The target is a YCII-related domain-containing protein from Paenibacillus.

Target sequence: MRYILMAKATGFSEARVKMSPTYNDQMSAYKQALASAGVLLAEEELQPSWAGIRICYPSQGGEPTLLAGPFPVSQEFLSAYTLIEVSSEEEALHWALRMPIPADRGEYEIEMRKLEEHSNCIQQRKWQALEADLQEMRYMLQAREQFDEGVNVK

Starting binder: MLEKVRELQEELLALLEEMMAAPGEVTQAQLDRALYILDRQAYYITEASKRAIAAGLENDPDVKASIAEMRRIYIASQKSFANAVDYVDNN

Backbone model:
């Protein structure tokens, strides 16, 4: 079973407020524990939303509109994600509850969601789908950096 | 909306100055207010962009310059906030 652990963006992460050395050490140890248990599939931190784009498609088809960030942190987008493969929902929840959180930064939210499974070759398709999603995400981030540099010149 | 983003920056800077003058007395309410101000700036930028698209003005040079200025102010506000939080954390 695969689960995604999504850290929600806050005004602190959007402003790039420095995390404590204690939090950084705890997070490094947590990721190492995930890797040592063989459950860590992927993890990444995202740039603030002012570096992002929303691509809005009209309901009838046609050309999309591009809405450049920043966006309000009204709980709709991520600052980071962690993808894990575990044997049960209970195991996924134990890992989610062990994730370090920033101290003294007010409310913080981690959302745990189960990934869809498809067809008779589910595990093979899961790997192929995950690899494709990560490659597409990497491409989108690289294209955004080039696009953002062009917009800044304008 | 640019005027509103500027007014919010002025309010934020005044709040950050209060926090930095008494770092040991900073409350969660002050932090929540600062976070709210930043989120309102982001809201106005999003709304300005949406209205520009709806009016077919997303490529108008004056509209683009106004939105770019709002983004600059917001990023400067975020930097001021991060610096103030770092100061408060270390004092």
């Amino acid at each position: 079973m695969r689960y995604i652990l999504m850290a929600k963006a806050t005004g602190f992460s959007e402003a790039r407020v420095k995390m404590s050395p204690t939090y950084n050490d705890q997070m490094s140890a947590y990721k190492q524990a995930l890797a040592s248990a063989g459950v860590l599939l992927a993890e990444e931190e995202l740039q603030p939303s002012w570096a992002g784009i929303r691509i809005c498609y009209p309901s009838q088809g046609g050309e999309p509109t591009l809405l450049a960030g920043p966006f309000p942190v009204s709980q709709e987008f991520l600052s980071a994600y962690t993808l894990i493969e575990v044997s049960s929902e209970e195991e996924a929840l134990h890992w989610a509850l062990r994730m370090p959180i920033p101290a003294d930064r007010g409310e913080y939210e981690i959302e745990m969601r189960k990934l869809e499974e498809h067809s008779n070759c589910i595990q093979q398709r899961k790997w192929q789908a995950l690899e494709a999603d990560l490659q597409e995400m990497r491409y989108m981030l690289q294209a955004r950096e080039q696009f953002d540099e062009g917009v800044n010149v304008k | 909306m640019l005027e509103k983003v500027r007014e919010l920056q002025e309010e934020l800077l005044a709040l950050l100055e209060e926090m930095m003058a008494a770092p040991g007395e900073v409350t969660q309410a002050q932090l929540d207010r600062a976070l709210y101000i930043l989120d309102r700036q982001a809201y106005y930028i999003t709304e300005a962009s949406k209205r520009a698209i709806a009016a077919g003005l997303e490529n108008d040079p004056d509209v683009k310059a106004s939105i770019a200025e709002m983004r600059r102010i917001y990023i400067a506000s975020q930097k001021s906030f991060a610096n103030a939080v770092d100061y408060v954390d270390n004092n």

All structures and shifts in binding described here come from computation, not experiment.

Variant 1 makes the changes F81I and V85I in the binder's third helix, where both original residues rest against the target's Phe12 and Val17. It is predicted to bind more weakly than the starting design, which remains the baseline. No reliable complex emerges, but isoleucine may fit this hydrophobic patch less well at either position.

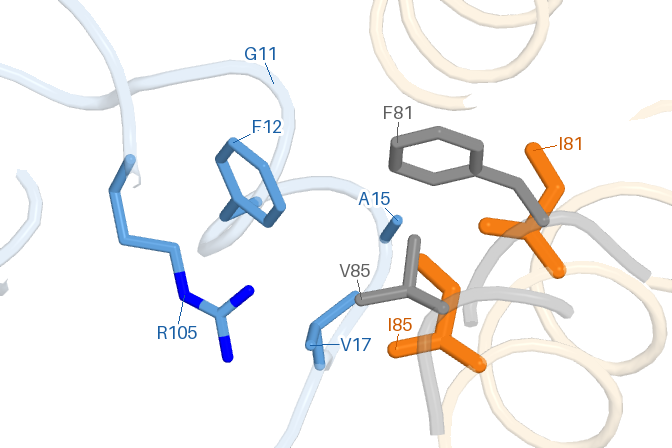
F81I and V85I near target Phe12 and Val17, with old side chains gray, new ones orange and target residues blue. In every panel, a dashed line is a polar contact in that particular model; a bond that most other predictions lack is treated as absent in the text.

Variant 2 puts L35R and Y43R into helix 2. Leu35 packs against the target's Gly11 and Phe12, while Tyr43 only grazes its Pro72. Predicted binding is weaker, and the binder's placement is uncertain. Putting a charge on leucine's nonpolar patch is one plausible cost.

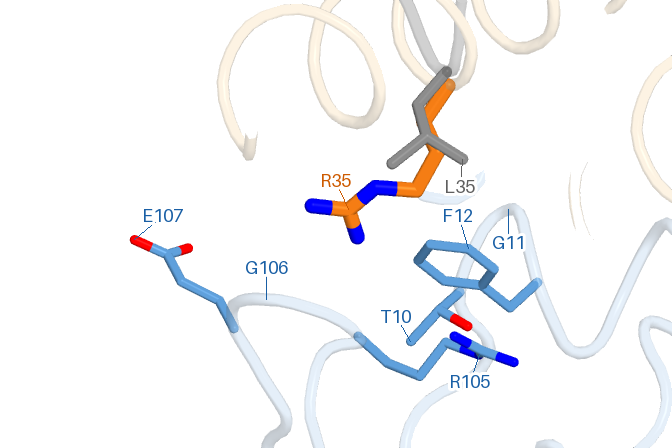
L35R beside target Gly11, Phe12 and Arg105.

Variant 3 combines A42W and D89E. Ala42 sits against the target's Pro72, and Asp89 forms a salt bridge with its Arg105. The pair is predicted to bind more weakly. With no dependable structure, crowding by the bulky tryptophan is only a guess.

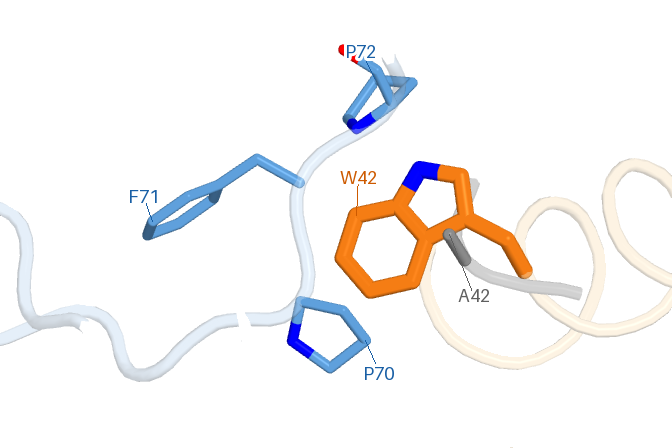
A42W next to target Pro70, Phe71 and Pro72.

Variant 4 carries D39E and T46Q. Asp39 touches the target's Pro72 and hydrogen-bonds to its Val73 backbone, while Thr46 bonds to its Pro70 backbone. This variant is predicted to bind more tightly and becomes the baseline. Those contacts survive, though binder Arg71 stops packing against target Pro70. Glu39 adds bonds to the backbone and side chain of target Ser74, and Gln46 bonds to the target's Ala68 backbone and packs against its Phe71. The longer side chains seem to reach additional partners, though their contributions cannot be separated.

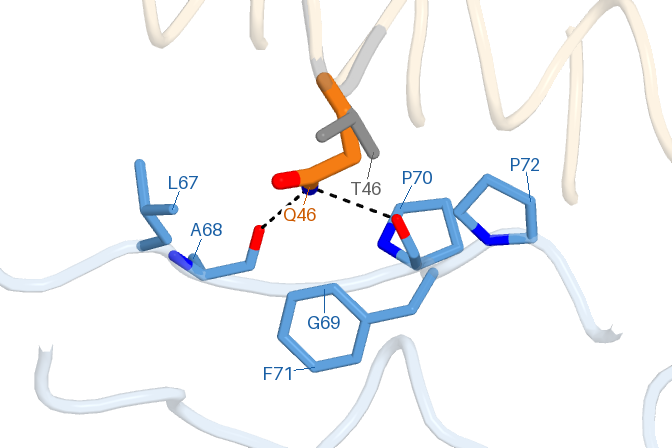
T46Q along the target stretch from Leu67 to Pro72.

Variant 5 introduces S49Q and K50E. Ser49 brushes the target's Leu67, and Lys50 lies against it. Binding is predicted to tighten, so both changes join the baseline. Gln49 packs against target Ala68 and hydrogen-bonds to its backbone, while Glu50 hardly reaches target Leu67. The new contacts probably outweigh the lost packing.

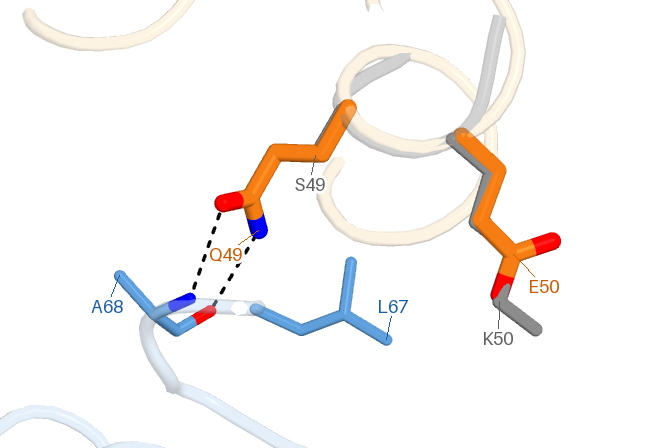
S49Q and K50E beside target Leu67 and Ala68.

Variant 6 tries E39R and D89L, replacing the acids that engage the target's Pro72 to Ser74 stretch and its Arg105, respectively. It is predicted to bind much more weakly, with no trustworthy pose. Arginine's side chain cannot accept hydrogen bonds as glutamate does, and leucine cannot form a salt bridge, so both may contribute.

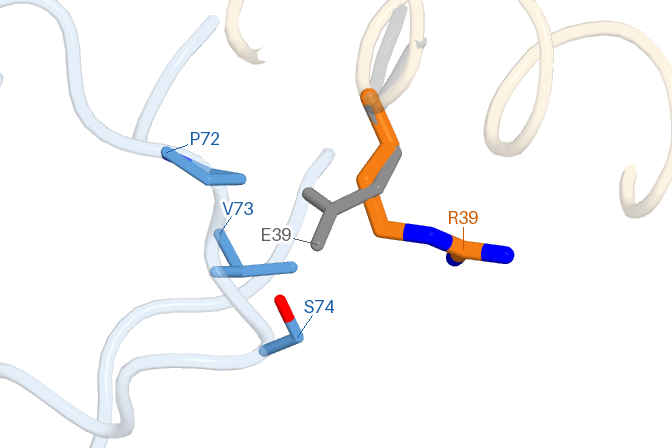
E39R near target Pro72, Val73 and Ser74.

Variant 7 pairs E39P, at the same hydrogen-bonding position, with A82Y, where alanine meets the target's Val17. The prediction is much weaker binding, without a settled pose. Proline would remove the carboxylate and could distort helix 2, while tyrosine may be too large.

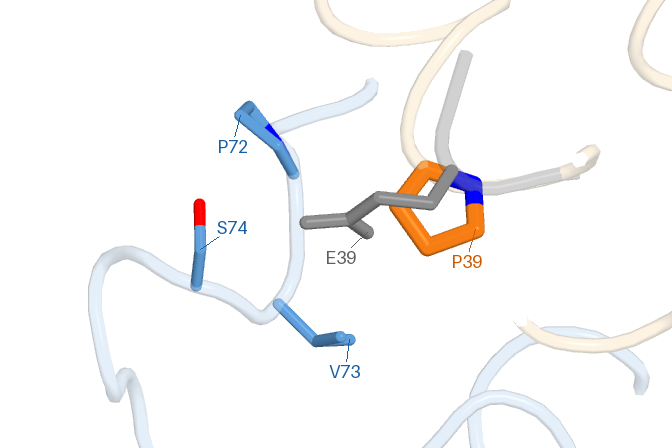
E39P with target Pro72, Val73 and Ser74.

Variant 8 makes L35P and R71K. Leu35 covers the target's Gly11 and Phe12, and Arg71 hydrogen-bonds to the target backbone at Trp50 and Gly69. It is predicted to bind more weakly. Pro35 keeps leucine's partners, while Lys71 holds target Gly69 and touches Pro70 but loses the Trp50 bond. Lysine apparently cannot span both backbone sites, and proline may also strain the helix.

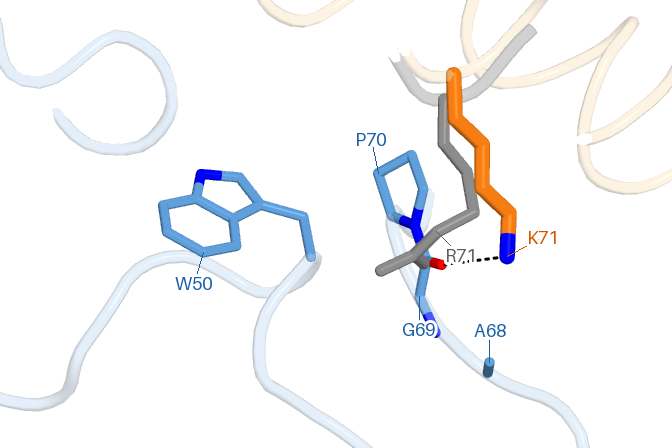
R71K among target Trp50, Gly69 and Pro70.

Variant 9 brings in A42K and Y43L next to the target's Pro72, which Ala42 packs against and Tyr43 skims. Predicted binding is much weaker. Lys42 does gain a salt bridge to target Glu14 and contacts with Pro70 and Phe71, and Leu43 settles onto target Pro72. However, binder Glu39 loses its bonds to target Ser74, and Gln46 its bond to target Ala68. Accommodating the new side chains may disturb hydrogen bonds worth more than the added contacts.

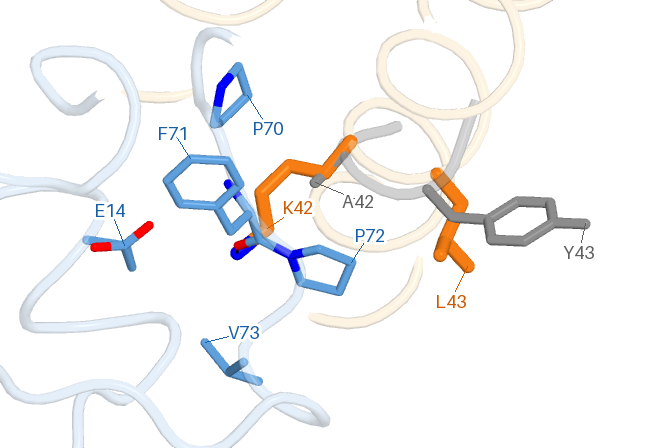
A42K and Y43L with target Glu14 and Pro70 to Val73.

Variant 10 tests L35A and R71W, replacing the leucine on target Gly11 and Phe12 and the arginine that links target Trp50 and Gly69. It is predicted to bind much more weakly and cannot be placed reliably. Alanine presumably covers less surface, and a rigid indole is unlikely to reproduce arginine's hydrogen bonds.

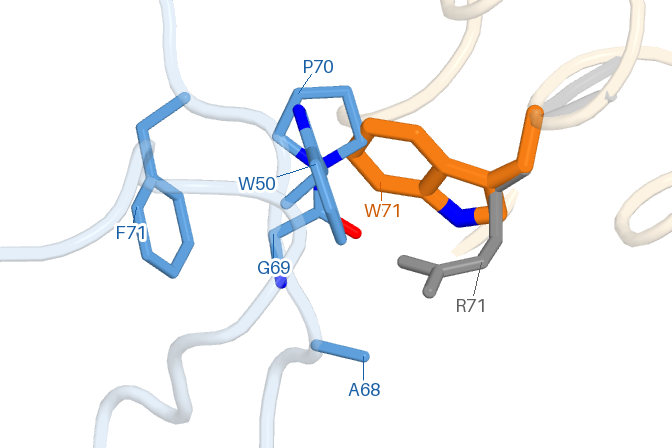
R71W, overlaid on the baseline pose, near target Trp50 and Gly69.

Variant 11 combines E39N with R71K, altering the residues bonded to target Val73 and Ser74 and to target Trp50 and Gly69. Much weaker binding is predicted. Asn39 retains target Pro72 and Val73 but misses Ser74, and Lys71 again misses target Trp50. Thinning the hydrogen bonds at both sites likely explains the drop.

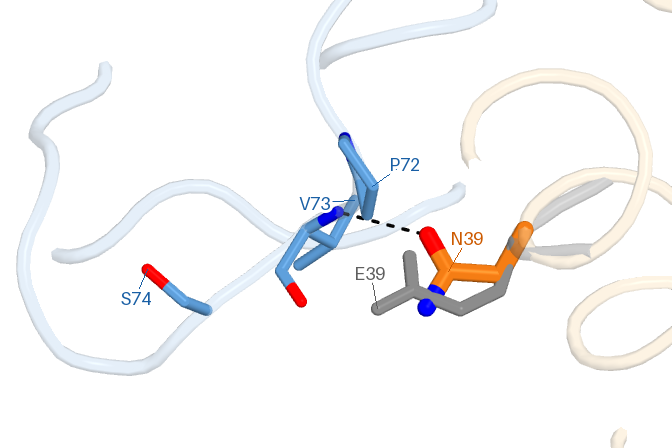
E39N beside target Pro72, Val73 and Ser74.

Variant 12 carries I53V and Y74K. Ile53 leans on the target's Thr65, and Tyr74 on its Pro70. This pair is predicted to bind much more weakly, and no convincing complex forms. Aromatic rings stack well on proline, so lysine may be a poor substitute, while valine may fall short of the threonine.

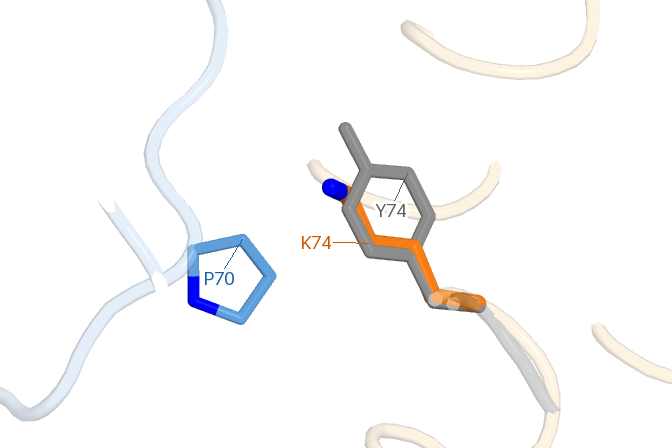
Y74K, overlaid on the baseline pose, next to target Pro70.

Variant 13 makes E39Y and D86W. Glu39 bonds to target Val73 and Ser74, whereas Asp86 scarcely meets target Lys18. Binding is predicted to be much weaker. Tyr39 keeps only the packing against target Pro72, and Trp86 finds no lasting partner, which points to the lost hydrogen bonds as a likely cause.

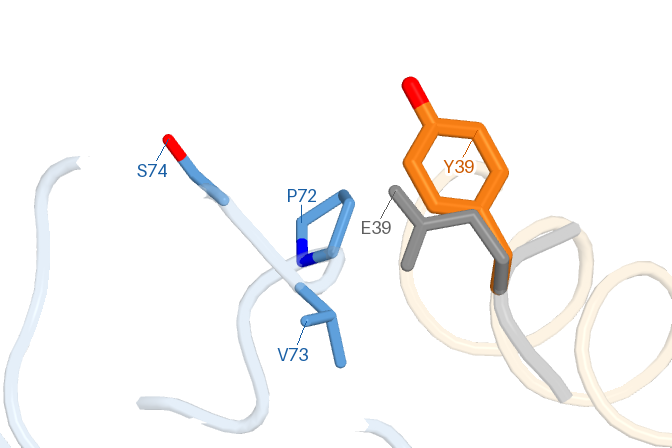
E39Y near target Pro72, Val73 and Ser74.

Variant 14 restores the original acid near target Val73 with E39D and adds F81L, where phenylalanine contacts target Phe12 and Val17. It is predicted to bind more weakly. Asp39 misses target Ser74, and Leu81 touches target Ala15 instead. The binder shifts, gaining some packing elsewhere but separating Ala82 from target Val17 and Asp89 from target Arg105. The longer acid and the ring may both help hold it in position.

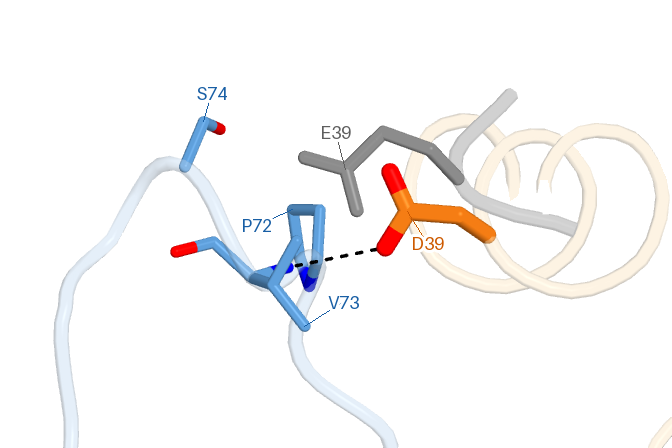
E39D with target Pro72, Val73 and Ser74.

Variant 15 tries V63T and Q78S. Val63 has no consistent target contact, while Gln78 packs against the target's Ala15 and hydrogen-bonds to its Trp50 and its Glu14 backbone. The variant is predicted to bind more tightly and becomes the baseline. Thr63 stays unengaged, and Ser78 keeps only the packing. Elsewhere, binder Ala42, Gln49 and Arg71 gain packing against target Pro70, Leu67 and Ala68, respectively. A smaller residue may let the helices seat better, but the local contacts alone do not explain the gain.

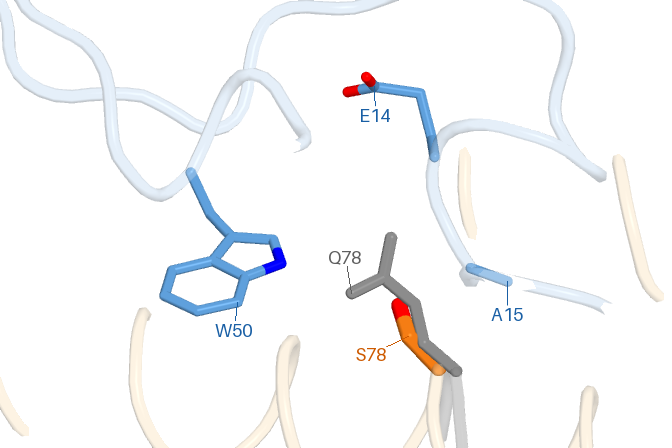
Q78S among target Glu14, Ala15 and Trp50.

Variant 16 introduces N83D and D89E. Asn83 lacks a stable partner, and Asp89 pairs with target Arg105 close to the like-charged target Asp104. Tighter binding is predicted, and both changes are kept. Their contacts stay the same, although binder Tyr74 now also reaches target Trp50, so the cause is unclear. The result hints that A42W was the liability in variant 3, though the background differs.

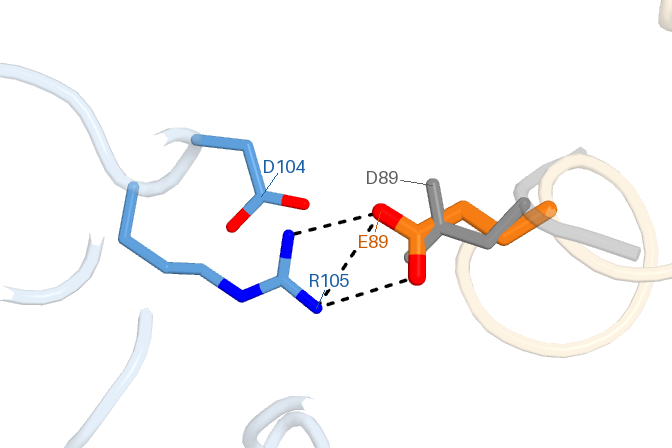
D89E beside target Asp104 and Arg105.

Variant 17 combines I45M and D86E. Ile45 touches target Pro70, and Asp86 now forms a salt bridge with target Lys18. It is predicted to bind more weakly. Met45 spreads across target Ala68, Gly69 and Pro70, and Glu86 keeps the bridge, but binder Arg71 loses its hold on target Ala68 and Gly69. Methionine may be competing with arginine for space.

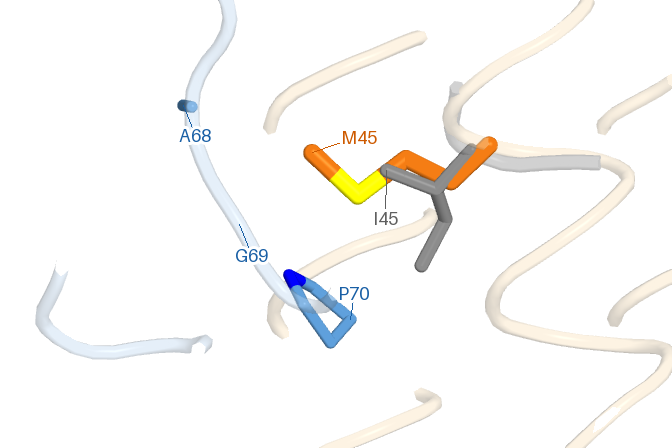
I45M near target Ala68, Gly69 and Pro70.

The best design is variant 16, predicted to bind much more tightly than the start. It carries D39E, T46Q, S49Q, K50E, V63T, Q78S, N83D and D89E.

Final binder: MLEKVRELQEELLALLEEMMAAPGEVTQAQLDRALYILERQAYYIQEAQERAIAAGLENDPDTKASIAEMRRIYIASSKSFADAVDYVENN

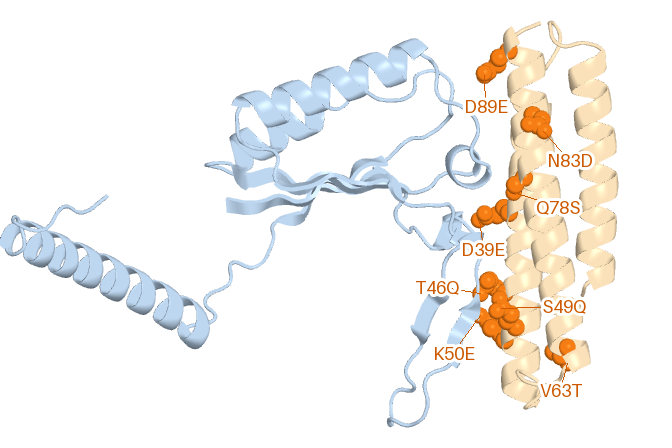
The final complex, with the target pale blue, the binder pale orange and side chains that differ from the start as orange spheres.

The predictions favor a binder that hydrogen-bonds to the target's backbone between Ala68 and Ser74 using long polar side chains: Glu39, Gln46, Gln49 and Arg71, which also reaches target Trp50. They favor hydrophobic cover from binder Leu35, Phe81 and Val85 over the target's Phe12 and Val17 patch, from Ile45 and Tyr74 on its Pro70, and from Ile53 on its Thr65. Small residues appear to suit binder positions 42, 78 and 82, while acids at 86 and 89 complement target Lys18 and Arg105.

Because the changes came in pairs, these individual preferences are inferences. They argue against shortening or replacing the binder's Glu39, substituting Arg71, removing the aromatic rings at 74 and 81, or putting proline into helix 2. Larger side chains also look unfavorable wherever their new contacts come at the expense of existing hydrogen bonds to the target's backbone.